# Mutational analysis of a minibinder against the molybdate-binding domain of ModE

The target is the molybdate-binding domain of ModE, a bacterial regulator of transcription.

Target sequence: MKLSARNVLKGKVKRIVHGSVNSEIVVELPGGVEITSIITKNSAENMGLKEGSEVYAVIKSTSVILASD

Starting design, a 79-residue minibinder: SLREAIIKRLRRLIKELEKLEAEAEPDGDPNVELTVAAIRDKNGRVILVTMEYPPNARNKESIREAREFFERILKEVEQ

Predicted starting complex, target first:
């Protein structure tokens, strides 16, 4: 059985901050939503990420929390 | 509530990272993909946290950075 449930959100890199082995990438989405993600420095370099880069944030459905009143 | 769900998930993810960190190597491969993220709405409220890592994520510093990321968010959300 294949489990391939994911959510794809298009955004733009707003800020990049370097850590020791990882980079923190802040991505801006429509509506003022922000994603802060930590990825390896090597991944950030291989993708050529810079401020203004268009990226896709891919989130597994199993990571989504649904909450209602 | 959403806040309570986020706190519960953060605590679970932090515990999981603590266990991984205890077994990790200082000289483990830092290029093994470990990805953590937080999503905030337009008002800055944390609405989602997520983690993805392969089974062989063993670089201690990489895991520590991920744990510290979630610890900062937990502190923010609890108060």
């Amino acid at each position: 059985m294949k489990l391939s449930a994911r959510n794809v959100l298009k955004g733009k890199v707003k800020r990049i901050v370097h850590g020791s082995v990882n980079s923190e990438i802040v991505v801006e989405l429509p509506g003022g939503v922000e994603i802060t993600s930590i990825i390896t420095k090597n991944s950030a370099e291989n993708m050529g990420l810079k401020e203004g880069s268009e990226v896709y944030a891919v989130i597994k459905s199993t990571s989504v929390i649904l909450a209602s009143d | 509530s959403l806040r309570e769900a986020i706190i519960k998930r953060l605590r679970r993810l932090i515990k999981e990272l603590e266990k991984l960190e205890a077994e990790a190597e200082p000289d483990g491969d830092p290029n093994v993909e470990l990805t953590v993220a937080a999503i905030r709405d337009k008002n800055g409220r944390v609405i989602l946290v997520t983690m993805e890592y392969p089974p062989n994520a063993r670089n201690k510093e990489s895991i520590r950075e991920a744990r510290e990321f979630f610890e900062r968010i937990l502190k923010e959300v609890e108060q």

The site centres on a target strand, Glu34 to Thr40, which pairs with the binder's first strand through backbone hydrogen bonds. On one flank, target Ser20, Val21 and Asn22 meet the binder's second helix. On the other, a largely nonpolar stretch from target Ile59 to Ala67, which also includes Lys60 and Ser63, faces the binder's first helix and second strand.

All structures and binding changes described here are computational predictions, not experimental observations. Every mutation is in the binder, and each variant is built from and compared with the best design so far, called the reference.

## 1. Positions 62 and 73

With alanine in place of Ser62 and threonine in place of Ile73, both in the second helix, the modelled interaction gets stronger. Ser62 hydrogen-bonds to target Asn22, whereas alanine only grazes Asn22 and Val21. Position 73 has no stable target contact either way, and binder Arg72 loses its salt bridge to target Glu24. These losses do not explain the gain, and neither mutation can be credited alone. Both enter the reference.

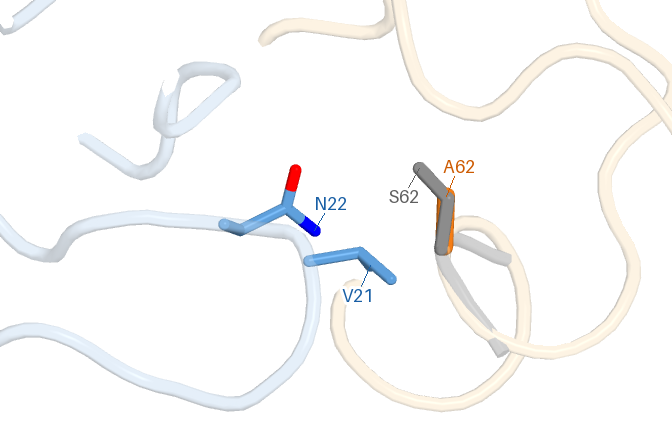
Alanine (orange) in place of Ser62 (gray), with target Val21 and Asn22 in blue. Throughout, dashed lines are the polar contacts of just the one model drawn; the text counts only contacts that most of the models share.

## 2. Position 36

Isoleucine in place of Val36, in the first strand, is predicted to be damaging. Both residues rest against target Ile38 and pair with its backbone. Elsewhere, contacts form with target Thr40 and Ser20, but binder Arg9 loses its hydrogen bond to target Ser63, and binder Ala37 and Leu48 part from target Ser37 and Ile59, respectively. The extra bulk may shift how the binder sits. Val36 stays.

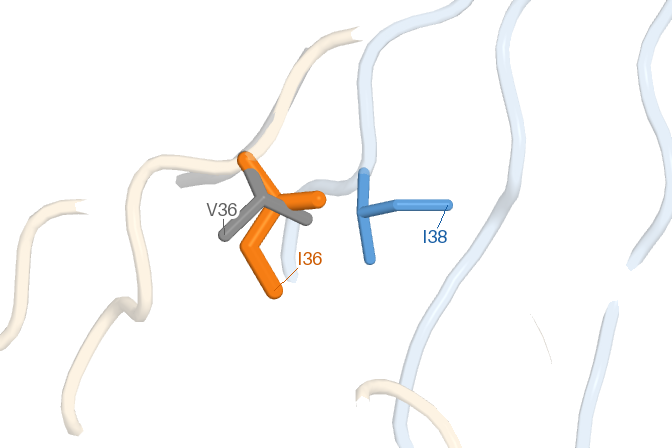
Isoleucine in place of Val36, beside target Ile38.

## 3. Position 40

Glutamate in place of Arg40 weakens the modelled interaction and is not kept. This first-strand position retains its backbone hydrogen bond to target Glu34, so the contacts alone give no explanation. A plausible cause is charge, since a positive side chain becomes negative next to an acidic target residue.

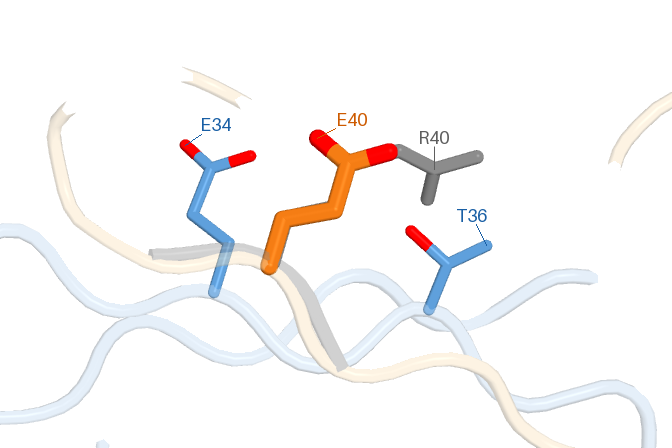
Glutamate in place of Arg40, with target Glu34 and Thr36.

## 4. Position 72

Lysine in place of Arg72, in the second helix, is predicted to be tolerated, with no gain, so the reference stands. Arg72 already lacks a lasting target contact in the reference, and lysine keeps the charge without adding one. A hydrogen bond from binder Glu33 to target Ser43 disappears at no evident cost.

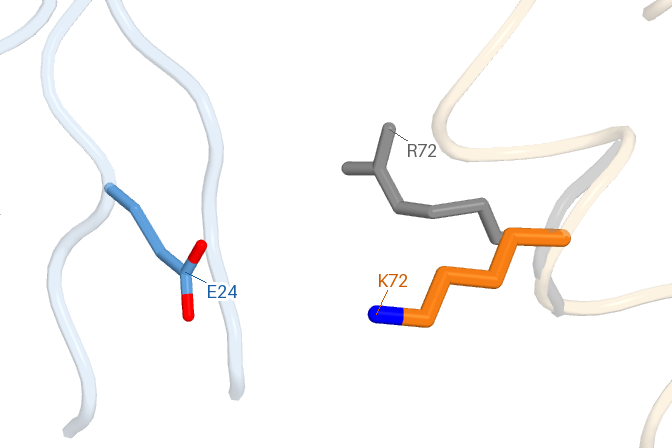
Lysine in place of Arg72, with target Glu24.

## 5. Position 69

The modelled interaction gets much weaker with histidine in place of Phe69. From the second helix, phenylalanine covers target Thr36 and Ile38, while the smaller, more polar histidine reaches only Ile38. Binder Leu48 also loses target Ile65, although the backbone of binder Ala62 gains a hydrogen bond to target Asn22. This face of the target strand appears to favor a large nonpolar partner, and Phe69 is retained.

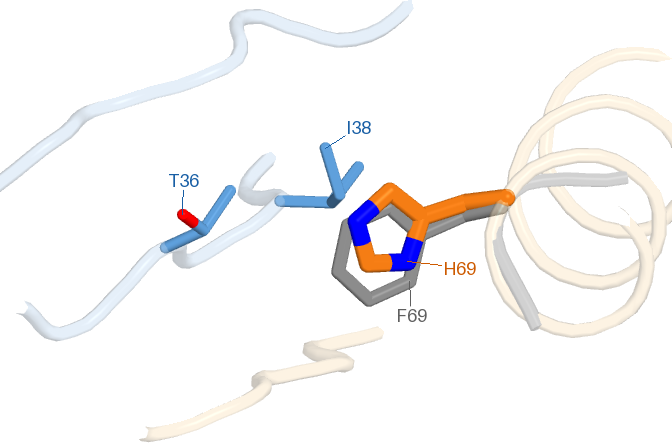
Histidine in place of Phe69, with target Thr36 and Ile38.

## 6. Positions 23 and 38

Lysine in place of Glu23, together with isoleucine in place of Ala38, is predicted to be damaging. Position 23, in the first helix, holds no target contact before or after. In the first strand, isoleucine preserves the backbone pairing with target Thr36 and also leans against that residue. Binder Ala62 gains a backbone hydrogen bond to target Asn22, but binder Leu48 loses target Ile65. Crowding at the paired strands is possible, though the charge reversal may also contribute. Neither mutation is kept.

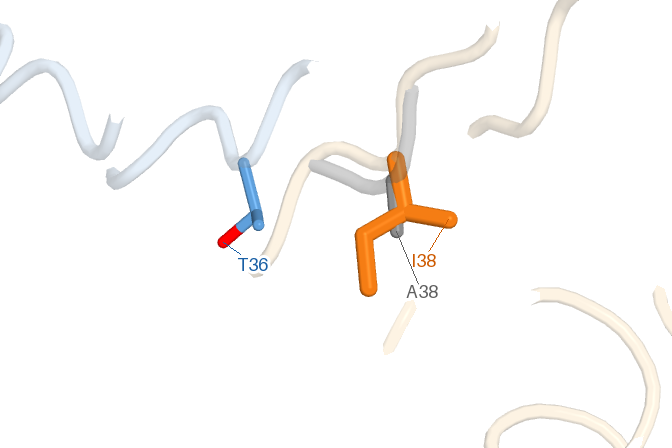
Isoleucine in place of Ala38, beside target Thr36.

## 7. Position 54

Aspartate in place of Pro54 is predicted to be advantageous, and this variant becomes the reference. Neither residue at this loop position engages the target steadily, and the only contact change is a lost hydrogen bond between binder Thr50 and target Ser63. Altered loop flexibility or charge could matter, but the contacts do not account for the gain.

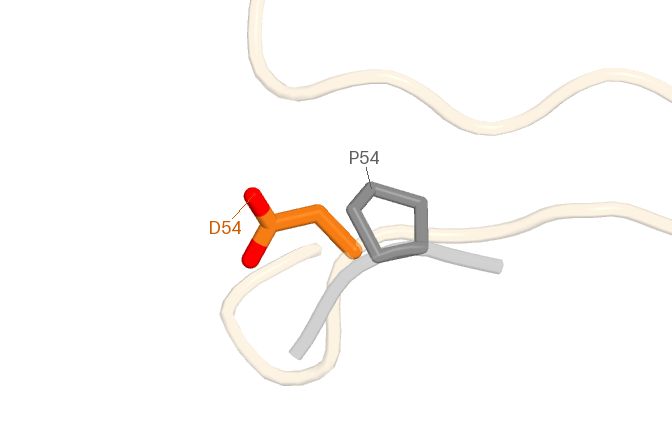
Aspartate in place of Pro54, with no target residue close enough to draw.

## 8. Position 57

With valine in place of Ala57, the modelled interaction is about the same. This loop position makes no persistent target contact in either form, so the added nonpolar bulk presumably finds nothing on the target to cover. The reference keeps alanine.

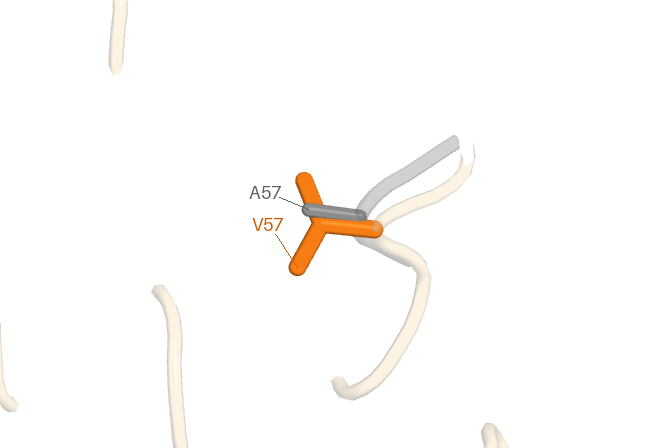
Valine in place of Ala57, with no target residue near enough to show.

## 9. Positions 5 and 42

Combining asparagine in place of Ala5 with threonine in place of Lys42 makes the modelled interaction much weaker. Position 5, in the first helix, still touches target Ile65, and loop position 42 still touches target Gly32. Around them, binder Leu2 moves from target Ala67 to Ile65, binder Leu48 loses Ile65, and the backbone of binder Val36 loses its hydrogen bond to target Ser37. Binder Thr50 regains its bond to target Ser63. A polar amide may suit the nonpolar Ile65 poorly, but the two mutations cannot be separated, and both are dropped.

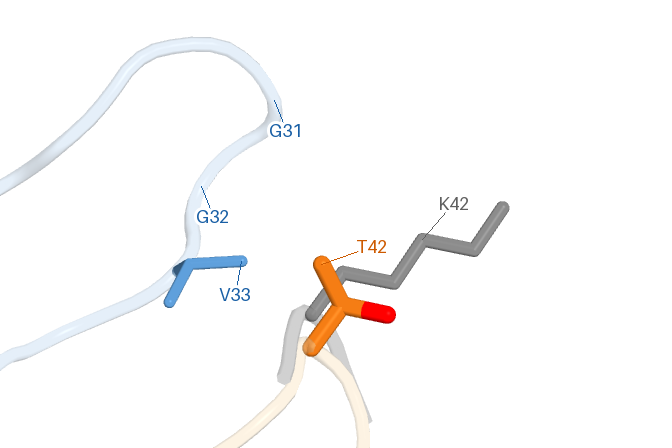
Threonine in place of Lys42, with target Gly31, Gly32 and Val33.

## 10. Position 48

Tyrosine in place of Leu48, in the second strand, is predicted to be severely damaging. Leucine nestles among target Ile59, Val64 and Ile65. Tyrosine keeps only Ile65 of these and hydrogen-bonds to the backbone of target Ser63, while binder Arg9 loses its hold on Ser63 and binder Leu2 leaves target Ala67. The larger ring with its hydroxyl seems to fit this hydrophobic patch poorly and to displace its neighbours. Leu48 remains.

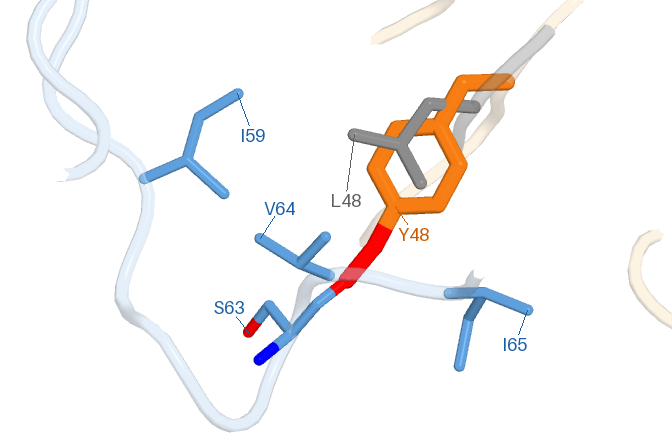
Tyrosine in place of Leu48, with target Ile59, Ser63, Val64 and Ile65.

## 11. Position 42

Arginine in place of Lys42 leaves the modelled interaction essentially unchanged and is not adopted. Both long, positively charged residues lie against target Gly32 from the binder loop, consistent with a conservative exchange.

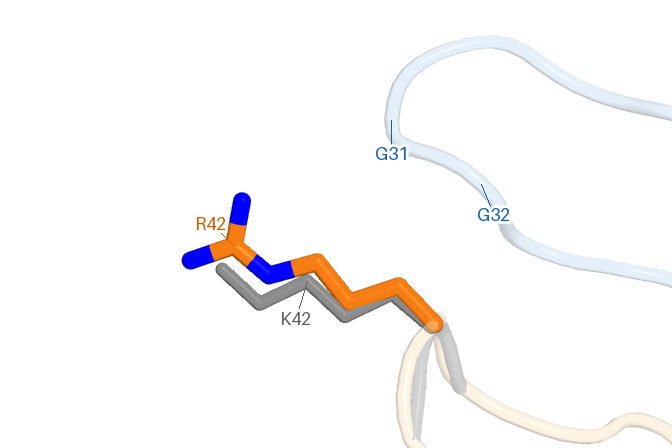
Arginine in place of Lys42, with target Gly31 and Gly32.

## 12. Position 62

Histidine in place of Ala62 is predicted to be tolerated but brings no advantage. Where alanine only brushes target Val21 and Asn22, histidine hydrogen-bonds to Asn22 and rests against it and target Thr40. Binder Thr50 also recovers its bond to target Ser63. The cost of taking polar groups out of water may offset the added contacts. Ala62 stays in the reference.

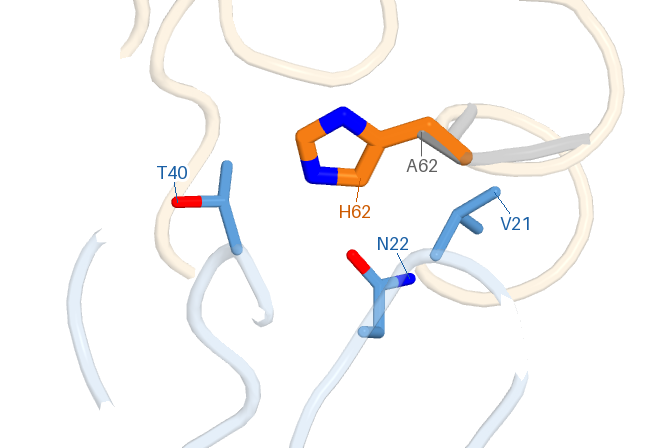
Histidine in place of Ala62, with target Val21, Asn22 and Thr40.

## 13. Positions 9 and 52

With glycine in place of Arg9 and tryptophan in place of Glu52, the modelled interaction gets weaker. Arg9, in the first helix, hydrogen-bonds to the backbone of target Ser63 and lies along Ser63 and Ile65, and glycine does neither. Glu52, in the second strand, forms a salt bridge with target Lys60, which the uncharged tryptophan scarcely reaches. Binder Leu48 also loses target Val64 and Ile65, and new hydrogen bonds from binder Thr50 and Ala62 do not compensate. Either mutation could be responsible, and neither is carried forward.

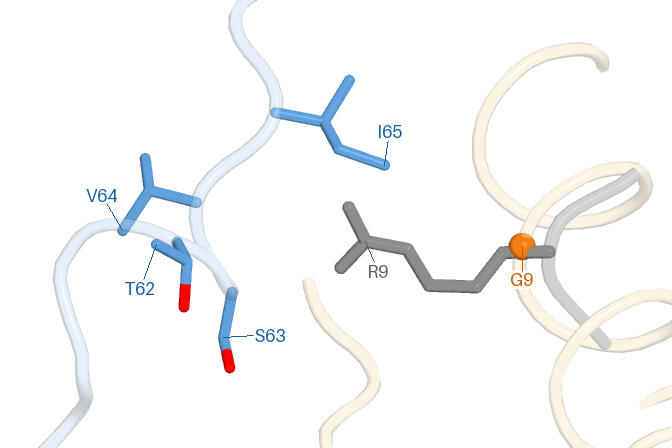
Glycine in place of Arg9, with target Thr62, Ser63, Val64 and Ile65.

## 14. Position 13

Tyrosine in place of Leu13, in the first helix, strengthens the modelled interaction and joins the reference. Neither side chain has a stable target contact. The backbone of binder Ala62 gains a hydrogen bond to target Asn22, but that bond also appears in variants predicted to be weaker, so it is a doubtful explanation. The effect may be indirect, perhaps through the binder's own packing.

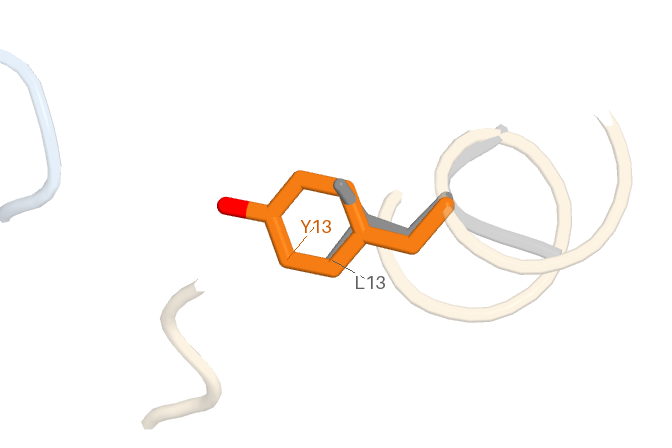
Tyrosine in place of Leu13, with no target residue close enough to draw.

## 15. Position 65

Leucine in place of Glu65, in the second helix, is predicted to be tolerated, without benefit. Glutamate's hydrogen bond to target Asn22 gives way to faint contact with Val21 and Asn22, and binder Ala62 loses its backbone bond to Asn22. These polar contacts appear to contribute little. The reference is unchanged.

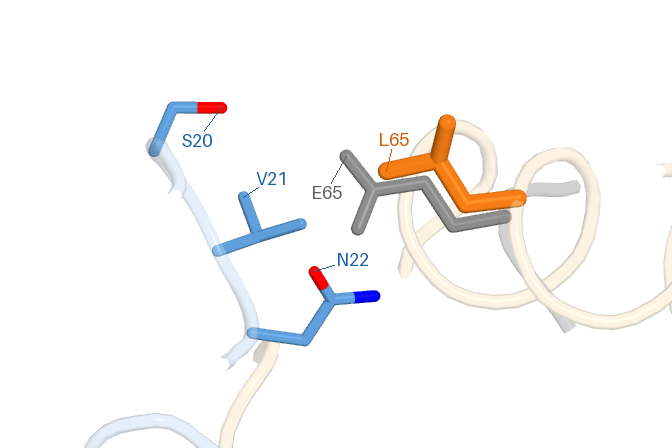
Leucine in place of Glu65, with target Ser20, Val21 and Asn22.

## 16. Positions 9 and 61

Serine in place of Arg9, paired with leucine in place of Glu61, is predicted to be damaging. The short serine loses target Ser63 and only skims Ile65. In the second helix, leucine keeps glutamate's contact with target Val21 but cannot supply its hydrogen bond to target Ser20. Binder Leu48 loses target Val64 and Ile65, as in variant 13. This suggests that Arg9 helps seat that flank, although no variant changes it alone. Both mutations are discarded.

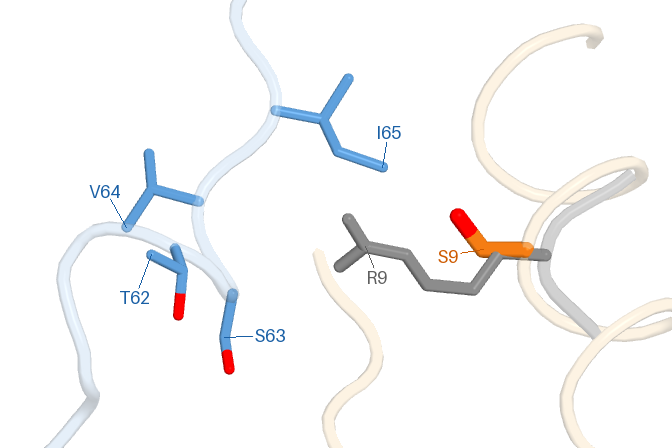
Serine in place of Arg9, with target Thr62, Ser63, Val64 and Ile65.

## 17. Position 65

With serine in place of Glu65, the modelled interaction holds about level. Serine makes only marginal contact with target Asn22 and Ile38, and the hydrogen bonds to Asn22 from binder positions 65 and 62 are again lost. Charged, nonpolar and small polar side chains fare alike here, suggesting a permissive position. The reference retains glutamate.

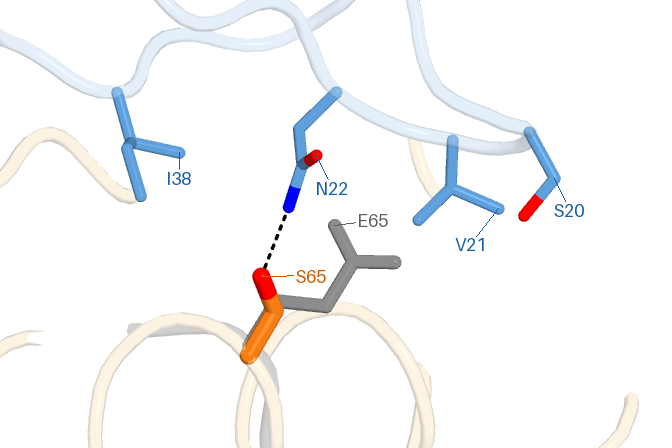
Serine in place of Glu65, with target Ser20, Val21, Asn22 and Ile38.

## 18. Positions 2 and 48

Methionine in place of Leu2 and alanine in place of Leu48 together make the modelled interaction much weaker. In the first helix, methionine preserves the contact with target Ala67. Alanine, however, falls short of target Ile59, Val64 and Ile65. The uncovered hydrophobic patch is the likelier cause, given the sensitivity of position 48 in variant 10, though a contribution from methionine is not excluded. Neither mutation is kept.

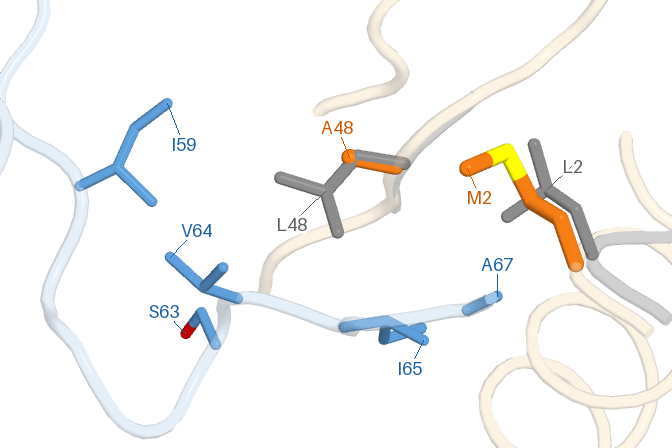
Alanine in place of Leu48 and methionine in place of Leu2, with target Ile59, Ser63, Val64, Ile65 and Ala67.

## Final design

The best design is variant 14, which differs from the start by Tyr13, Asp54, Ala62 and Thr73. Its modelled interaction is much stronger than that of the starting design, and its interface is predicted with confidence.

Final sequence: SLREAIIKRLRRYIKELEKLEAEAEPDGDPNVELTVAAIRDKNGRVILVTMEYDPNARNKEAIREAREFFERTLKEVEQ

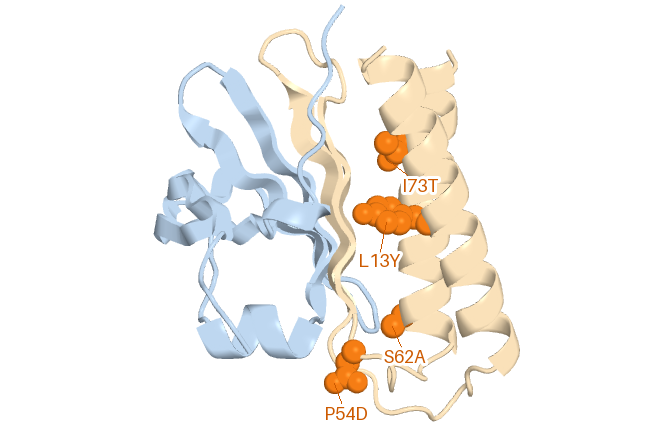
The whole final complex, with the target in pale blue, the binder in pale orange and side chains that differ from the start as orange spheres.

## What the target wants from a binder

The predictions favor a binder strand whose positions 36, 38 and 40 pair with the backbone of target Ile38, Thr36 and Glu34. Valine is preferred to isoleucine at 36 and arginine to glutamate at 40, and a small residue may be safer at 38. Beside this strand, the clearest preferences are nonpolar: leucine at binder position 48 against target Ile59, Val64 and Ile65, and phenylalanine at 69 over target Thr36 and Ile38. Paired mutations give more tentative support to a small nonpolar residue at binder position 5, arginine at 9 reaching target Ser63, and glutamate at 52 opposite target Lys60.

Binder positions 62 and 65, near target Asn22, accept varied side chains, and extra hydrogen bonds there bring no reliable benefit. The predicted gains come from positions with little or no direct target contact, so such positions merit exploration while the central contacts are preserved. The predictions argue against added bulk in the paired strand, negative charge beside target Glu34, a polar ring at 69, and changes that pull Leu48 off its hydrophobic patch.